# Editing a minibinder against a PEP-CTERM protein

The target is a PEP-CTERM sorting domain-containing protein from Nostocales.

Target sequence: MGISNFVKRSTIAFVGALSVISFAGAAPSYAGIVNGDFESGNLNGWGTIGSASIENGGVSLSASGVSDTELETFLGLSVGTLDALNNINATNGSAIKQTITANAGDTLSFDWLFQANDYAPYNDFSFFTIGSIGSKLADVFQVGNYGQTASKTSYTFDKAGTYTVGFGVVNALDTAASPTLAVDNVKLSSVAAVPEPASMLGILAVGAFGVTSLQKRKQQAKA

Starting minibinder: MKKFIFRLNKKKMRKLIKEFFQIFKKLGVKFEHDNTEDGKIQIIKVYDEDGNEIAEFIFEEIDD

Modelled complex:
């Protein structure tokens, strides 16, 4: 697991406050992403184009798919966006997408693994999109010939809105030796999802986590 | 250690290198793939299980 630098939950922070709410309403009430952990064993909730399949509890995309123009149309990108993203002729690939509603300050996060399966100068690459804006994840030059890398990426929305979020992988210069992109644990985390004040007060008034009838909420950790 | 030199146009070189990678991956061959900055020379170095280089495949792009 190559996830860099996640803050240890500083478990100590909750001991000093008897209103430690890490388990009492602190869990996200919803992520806003349908089937982001792919544990349904299918791609329900995702639009797909090209080669996309469930592998190892996530989605695996192969660049052996459809033309770069078809990808741009599918993702709502302007013609030439993929070429500009890596300053190279993108040729073919695959993608998935989902339309979500996000508020300012909401954070999209996801785990990914890029496998090059190719060598220089064929600088194949992977990317994600938010609406019409693309961002590169990794490419062959970065990982080395037949190299790979895994990471976790976060994107924070600065405006409320409806956004199409996409993930993709493409060949460059030709269509041979297709790279892959695996994606998992796609989540939308809200800035403190606060229930309506009356609902929040009702939960706290019932005696929070100190009452014998308070159910412990188990959240299945992904991975 | 053995060296093999191939002088091929771009298309033939691409096809042959792809075939080597598929075979090496299937058989679990340990290798490294180096290239010149312009990509006109591609070098695949093959290693035994002890890390000794046992073969070197050199691909030089030529114009047709």
């Amino acid at each position: 697991m190559g996830i860099s630098n996640f803050v240890k939950r500083s478990t100590i922070a909750f001991v000093g406050a008897l209103s430690v709410i890490s388990f009492a309403g602190a869990a996200p009430s919803y992520a806003g992403i349908v089937n982001g952990d792919f544990e349904s064993g299918n791609l329900n909730g995702w639009g797909t184009i090209g080669s996309a399949s469930i592998e190892n509890g996530g989605v695996s995309l192969s660049a052996s798919g459809v033309s770069d123009t078809e990808l741009e149309t599918f993702l709502g990108l302007s013609v030439g966006t993929l070429d500009a993203l890596n300053n190279i002729n993108a040729t073919n690939g695959s993608a998935i997408k989902q339309t979500i509603t996000a508020n300012a300050g909401d954070t999209l996060s996801f785990d990914w693994l890029f496998q090059a399966n190719d060598y220089a100068p064929y600088n194949d690459f992977s990317f994600f999109t938010i609406g019409s804006i693309g961002s590169k994840l990794a490419d062959v030059f970065q990982v080395g010939n037949y190299g790979q890398t895994a990471s976790k990426t976060s994107y924070t929305f600065d405006k409320a809105g409806t956004y199409t979020v996409g993930f993709g992988v493409v060949n460059a210069l030709d269509t041979a030796a297709s790279p892959t992109l695996a994606v998992d644990n796609v989540k939308l985390s809200s800035v403190a999802a606060v229930p309506e004040p009356a609902s929040m007060l009702g939960i706290l008034a019932v005696g929070a986590f100190g009452v014998t009838s308070l159910q412990k909420r188990k959240q299945q950790a992904k991975a | 250690m053995k060296k093999f030199i191939f002088r091929l146009n771009k298309k033939k070189m691409r096809k042959l290198i792809k075939e080597f990678f598929q075979i090496f991956k299937k058989l679990g061959v340990k290798f490294e793939h180096d290239n010149t900055e312009d990509g006109k020379i591609q070098i695949i170095k093959v290693y035994d299980e002890d890390g000794n280089e046992i073969a070197e495949f050199i691909f030089e792009e030529i114009d047709d």

Every structure here, and every gain, loss or lack of change, is a computed estimate rather than a measurement.

## 1. D34E

The starting design is the first template. Its D34, on the second strand, only grazes target N145, and D34E lengthens this acidic side chain by a carbon.

The design ranks lower. It cannot be placed reliably on the target, and so faint an original contact does not explain why.

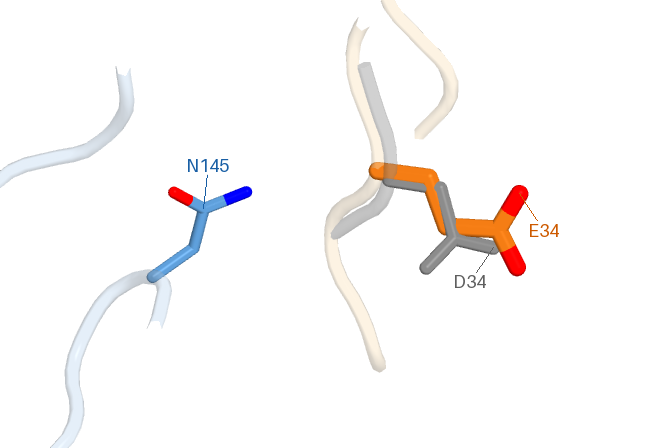
D34E near target N145, overlaid on the earlier pose, with the old side chain gray, the new one orange and target residues blue. Each close-up shows one of several predicted models, with close polar atoms joined by dashes; the text follows the consensus of the predictions, so the two can differ.

## 2. Q42F

Binder Q42, on the third strand, rests against target Y119 and hydrogen-bonds to the backbone of target A120. Q42F exchanges its amide for an aromatic ring.

The predicted effect is negative, and the binding mode becomes uncertain. Phenylalanine could pack against a tyrosine, but its side chain cannot make the hydrogen bond, which probably matters here.

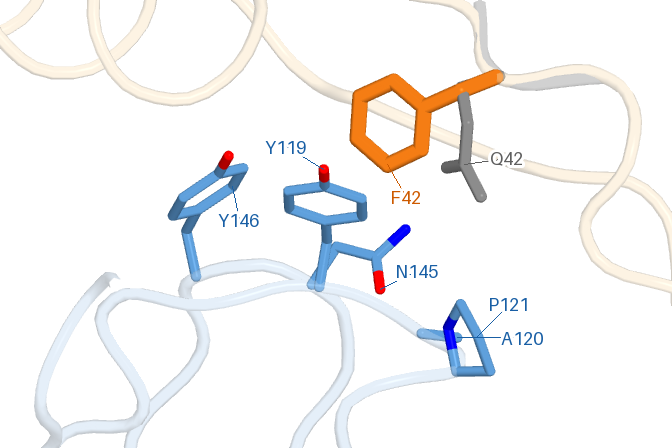
Q42F overlaid on the earlier pose, with target Y119, A120 and P121.

## 3. K10I, K25Y and G39S

Binder K10 and K25, in the helix, brush target Y122 and N117 respectively, while G39, in a loop, brushes target P121. The edits remove both positive charges and give the glycine a side chain.

This design is a poorer predicted binder, with no dependable placement. Lost charge or reduced loop flexibility could be responsible, but the edits cannot be judged separately.

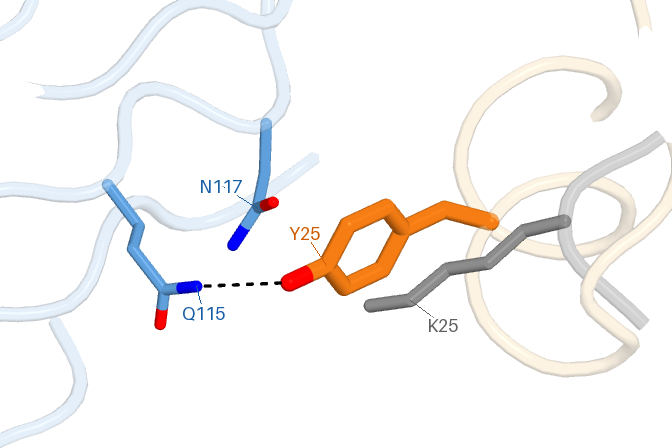
K25Y beside target Q115 and N117.

## 4. F21L

In the binder's helix, F21 lies against target N117 and Y146. F21L keeps the position hydrophobic but removes the ring.

The edit is predicted to impair binding, and the pose is left in doubt. A flat ring may suit target Y146 better than a branched aliphatic group does.

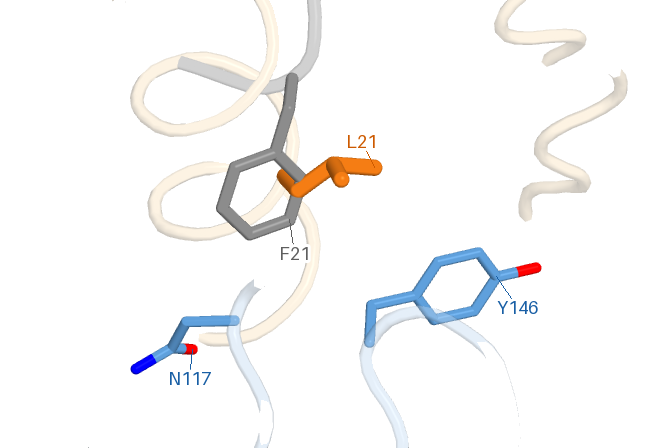
F21L with target N117 and Y146.

## 5. R14Q

From the helix, binder R14 forms salt bridges with target D118 and D174, leans on Y119 and Y122, and hydrogen-bonds to the backbone of A176. R14Q substitutes a shorter, neutral residue.

Predicted affinity is lower, and no trustworthy pose emerges. Glutamine lacks the charge to pair with the aspartates, so the edit likely removes an anchor.

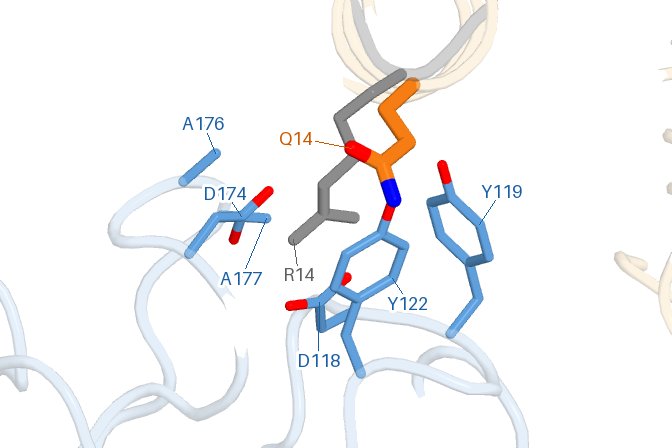
R14Q overlaid on the earlier pose, among target D118, Y119, Y122, D174 and A176.

## 6. N35S

Binder N35, on the second strand, hydrogen-bonds to target N145. N35S puts a small hydroxyl group in place of its amide.

The design ranks higher and becomes the template. S35 keeps the hydrogen bond, while the binder shifts and its F21 leaves target N117. The shorter side chain may allow the same bond from a more comfortable position.

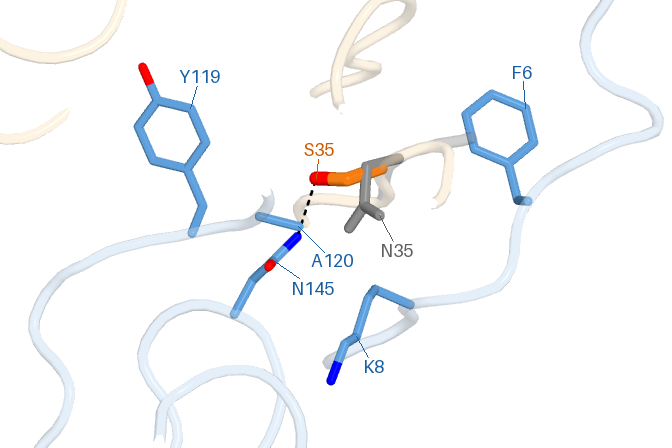
N35S near target Y119, A120 and N145, with the old binder overlaid on the new pose.

## 7. F21H

Binder F21 now rests on target Y146. F21H offers a smaller, more polar aromatic ring.

The result is a better predicted binder, so F21H is carried forward. H21 still meets Y146, although the binder moves and its F31 and H33 lose contact with that tyrosine. Together with the leucine result, this suggests that the site favors a flat ring, though the contacts do not show why histidine outranks phenylalanine.

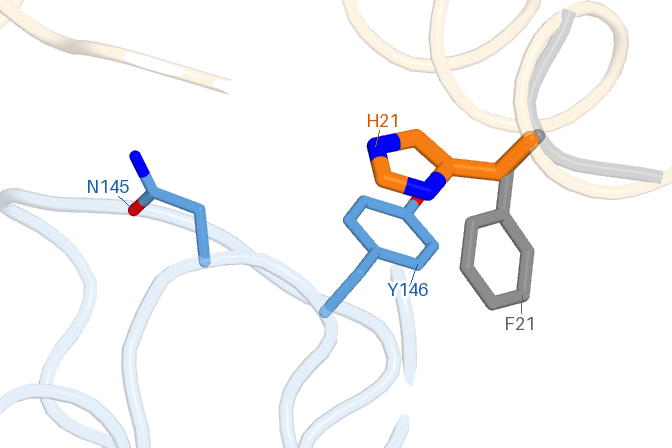
F21H beside target N145 and Y146, with the old binder overlaid on the new pose.

## 8. K10M, S35L and D38F

Binder K10 skims target Y122 and D174, S35 hydrogen-bonds to target N145, and the loop residue D38 skims target P121. All three become hydrophobic.

The design ranks far lower, and its position on the target is unresolved. Leucine cannot reproduce the serine's hydrogen bond, a plausible cause, but either of the other edits may contribute.

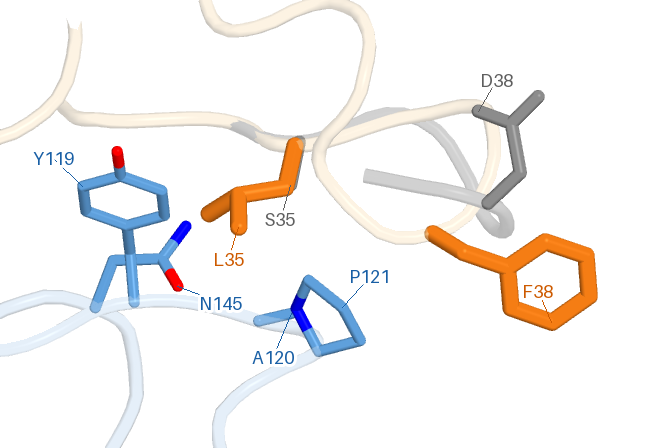
S35L and D38F overlaid on the earlier pose, near target P121 and N145.

## 9. D34E

D34E is now applied to the template carrying S35 and H21, where D34 still has only a faint contact with target N145.

The predicted effect is negative. E34 makes no lasting target contact. Elsewhere, binder K10 gains a salt bridge to target D174, R14 meets target A177, and K18 meets target Y146. However, the hydrogen bonds from R14 to target A176 and from S35 to target N145 disappear, and these losses may outweigh the gains.

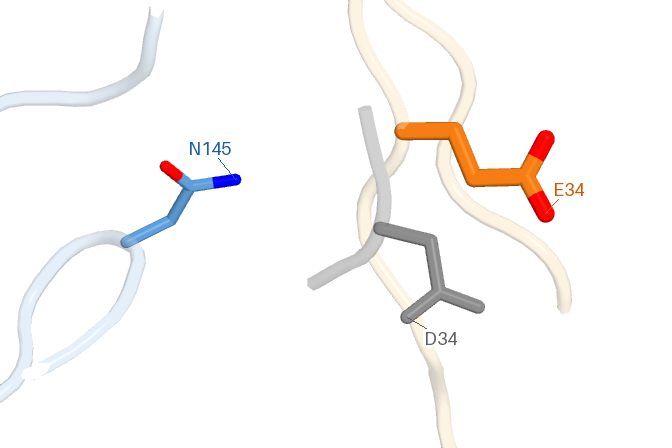
D34E beside target N145.

## 10. K18I

Binder K18, in the helix, lightly touches target Y146. K18I replaces a flexible, charged side chain with a branched hydrophobic one.

Predicted affinity is much lower. I18 settles against target Y119, and the binder adopts a different pose. The new hydrophobic contact may come at the expense of the earlier arrangement.

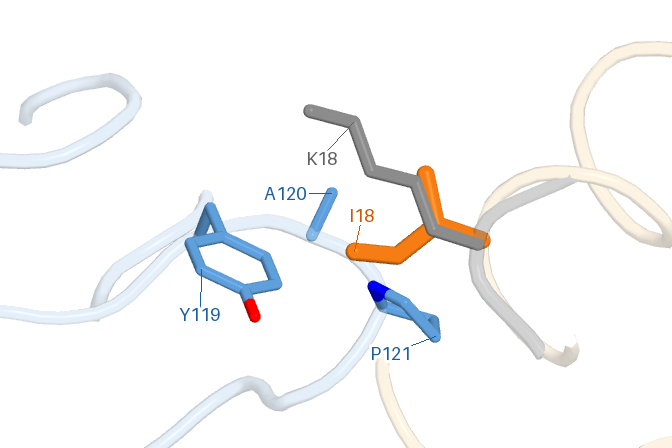
K18I with target Y119, A120 and P121, and the old binder overlaid on the new pose.

## 11. F31A, D34E and T36S

Binder F31, on the second strand, and T36, in the following loop, have no persistent target contact, while D34 grazes target N145. The edits shrink positions 31 and 36 and lengthen position 34.

Together they are predicted to improve binding, and all three enter the template. The pose shifts, yet A31 and S36 make no stable target contact and E34 only grazes N145, so these contacts do not explain the gain. D34E alone ranked lower on the same template, so the gain seems to need one or both of the other edits.

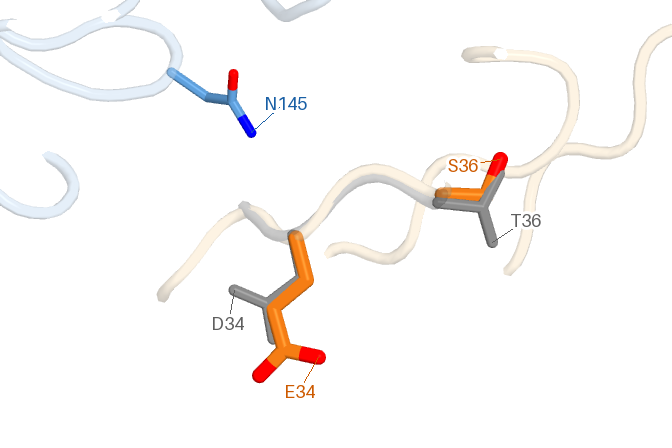
D34E and T36S with target N145, and the old binder overlaid on the new pose.

## 12. I17Y and E34T

Binder I17, in the helix, nestles against target Y119 and Y146, and E34 skims target N145. The edits put a large aromatic residue at 17 and a short, neutral one at 34.

This is a much poorer predicted binder, without a reliable pose. Tyrosine may be too bulky for the space isoleucine fills, although E34T could share the blame.

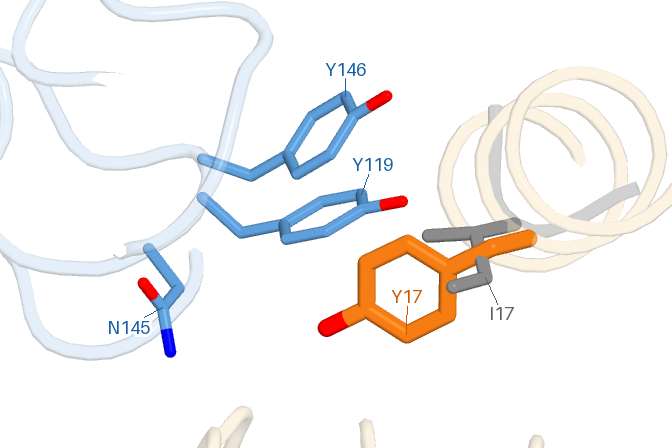
I17Y overlaid on the earlier pose, with target Y119, N145 and Y146.

## 13. A31F and H33Q

On the binder's second strand, A31 has no regular target contact, while H33 lies against target Y119 and N145 and makes a backbone hydrogen bond to N145. The edits restore phenylalanine at 31 and replace the ring at 33 with an amide.

The design ranks lower. In the shifted pose, F31 finds no lasting partner, and Q33 keeps Y119 but loses N145, hydrogen bond included. The histidine ring may help position the strand for that bond, though neither edit is isolated.

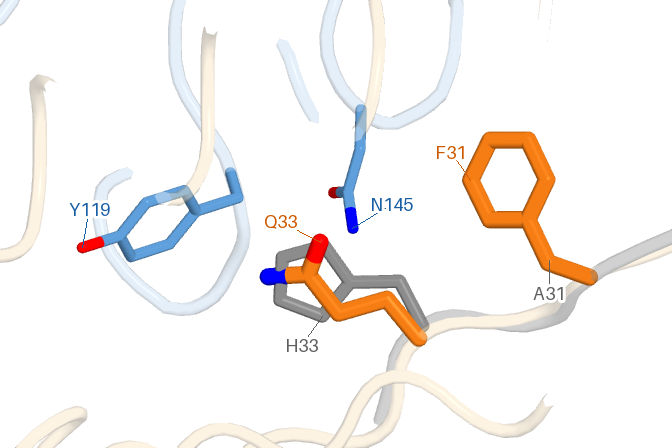
H33Q and A31F with target Y119 and N145, and the old binder overlaid on the new pose.

## 14. K30E

Binder K30 sits in a loop with no sustained target contact. K30E reverses its charge.

Predicted affinity is about the same, and the template stays. The pose shifts, but E30 also lacks a stable partner, which probably explains the tolerance.

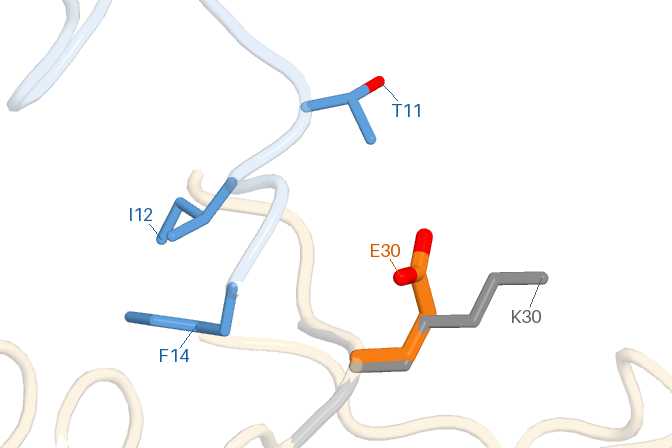
K30E with target T11, I12 and F14, and the old binder overlaid on the new pose.

## 15. E32D

Binder E32, on the second strand, has no consistent contact with the target. E32D shortens it and preserves its charge.

The predicted effect is roughly neutral, so the edit is not kept. Despite some movement of the binder, D32 does not engage the target either, which fits the lack of change.

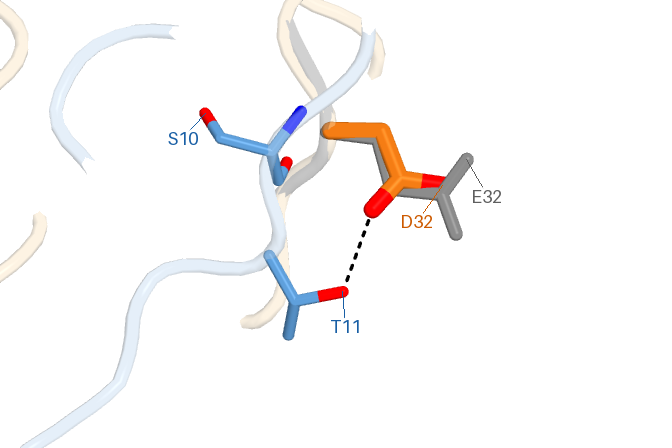
E32D with target S10 and T11, and the old binder overlaid on the new pose.

## 16. K2E

Binder K2, on the first strand, makes no enduring target contact. K2E turns it from basic to acidic.

The design ranks about level with the template, which is retained. The binder shifts, but E2 stays clear of the target, so its charge likely matters little.

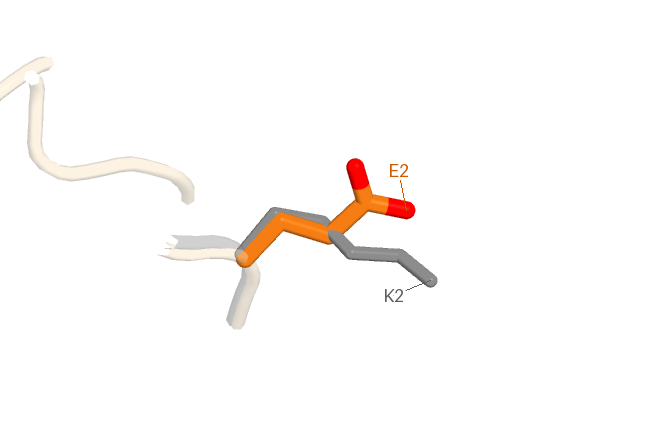
K2E, with the old binder overlaid on the new pose and no target residue near enough to draw.

## 17. K18I and E32D

These edits are now combined on the template containing A31, E34 and S36. Binder K18 brushes target Y146, and E32 has no settled partner.

The pair is predicted to improve binding, and both edits are kept. The pose shifts and I18 rests on target A177, while D32 remains unengaged and binder R14 gives up its packing against target A176. Since E32D alone was neutral, the hydrophobic contact with A177 is a plausible source of the gain, though the edits may cooperate. K18I ranked far lower on an earlier template, where it met target Y119, so its value appears to depend on the surrounding sequence and pose.

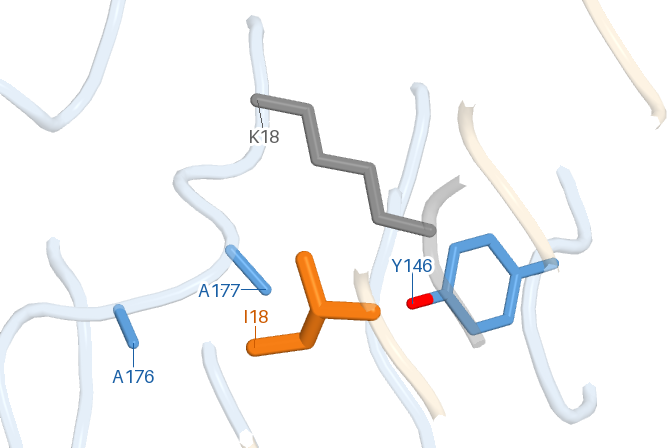
K18I with target Y146, A176 and A177.

## The resulting design

Design 17 is the best overall, ranking far higher than the start with a confidently predicted interface. It carries K18I, F21H, F31A, E32D, D34E, N35S and T36S.

Final sequence: MKKFIFRLNKKKMRKLIIEFHQIFKKLGVKADHESSEDGKIQIIKVYDEDGNEIAEFIFEEIDD

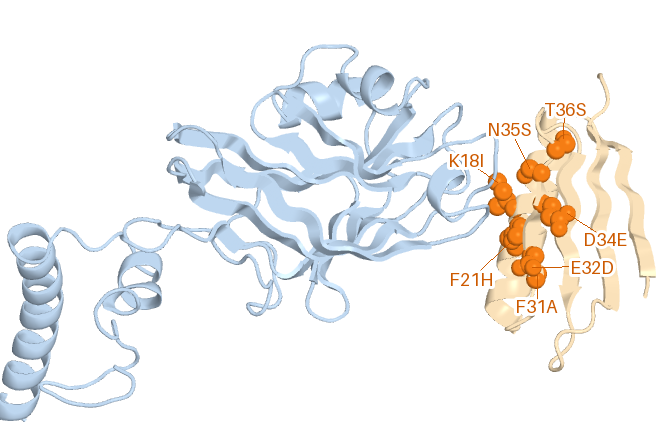
The final complex, with the target pale blue, the binder pale orange and side chains that differ from the start as orange spheres.

## What this target wants from a binder

The modelled site consists of target loops that present tyrosines, aspartates and hydrogen-bonding groups. From the binder's helix, the predictions favor arginine at 14, which pairs with target D118 and D174, packs against Y122 and bonds to the A176 backbone. They also favor isoleucine at 17 against target Y119 and a flat ring at 21, preferably histidine, against target Y146. Isoleucine at 18 is favored in the context where it reaches target A177.

From the binder's strands, the predictions favor histidine at 33 against target Y119 and N145, a small hydrogen-bonding serine at 35 for N145, and glutamine at 42 to meet Y119 and the A120 backbone. Binder positions 2 and 30 tolerate charge reversal.

The predictions argue against neutralizing binder R14, putting leucine at 21 or exchanging Q42 for a hydrophobic ring. Less certainly, because other edits accompanied them, they disfavor tyrosine at 17, glutamine at 33 and leucine at 35. Edits at 18 and 34 need judging afresh on each template, since K18I and D34E each rank lower alone yet belong to the best design.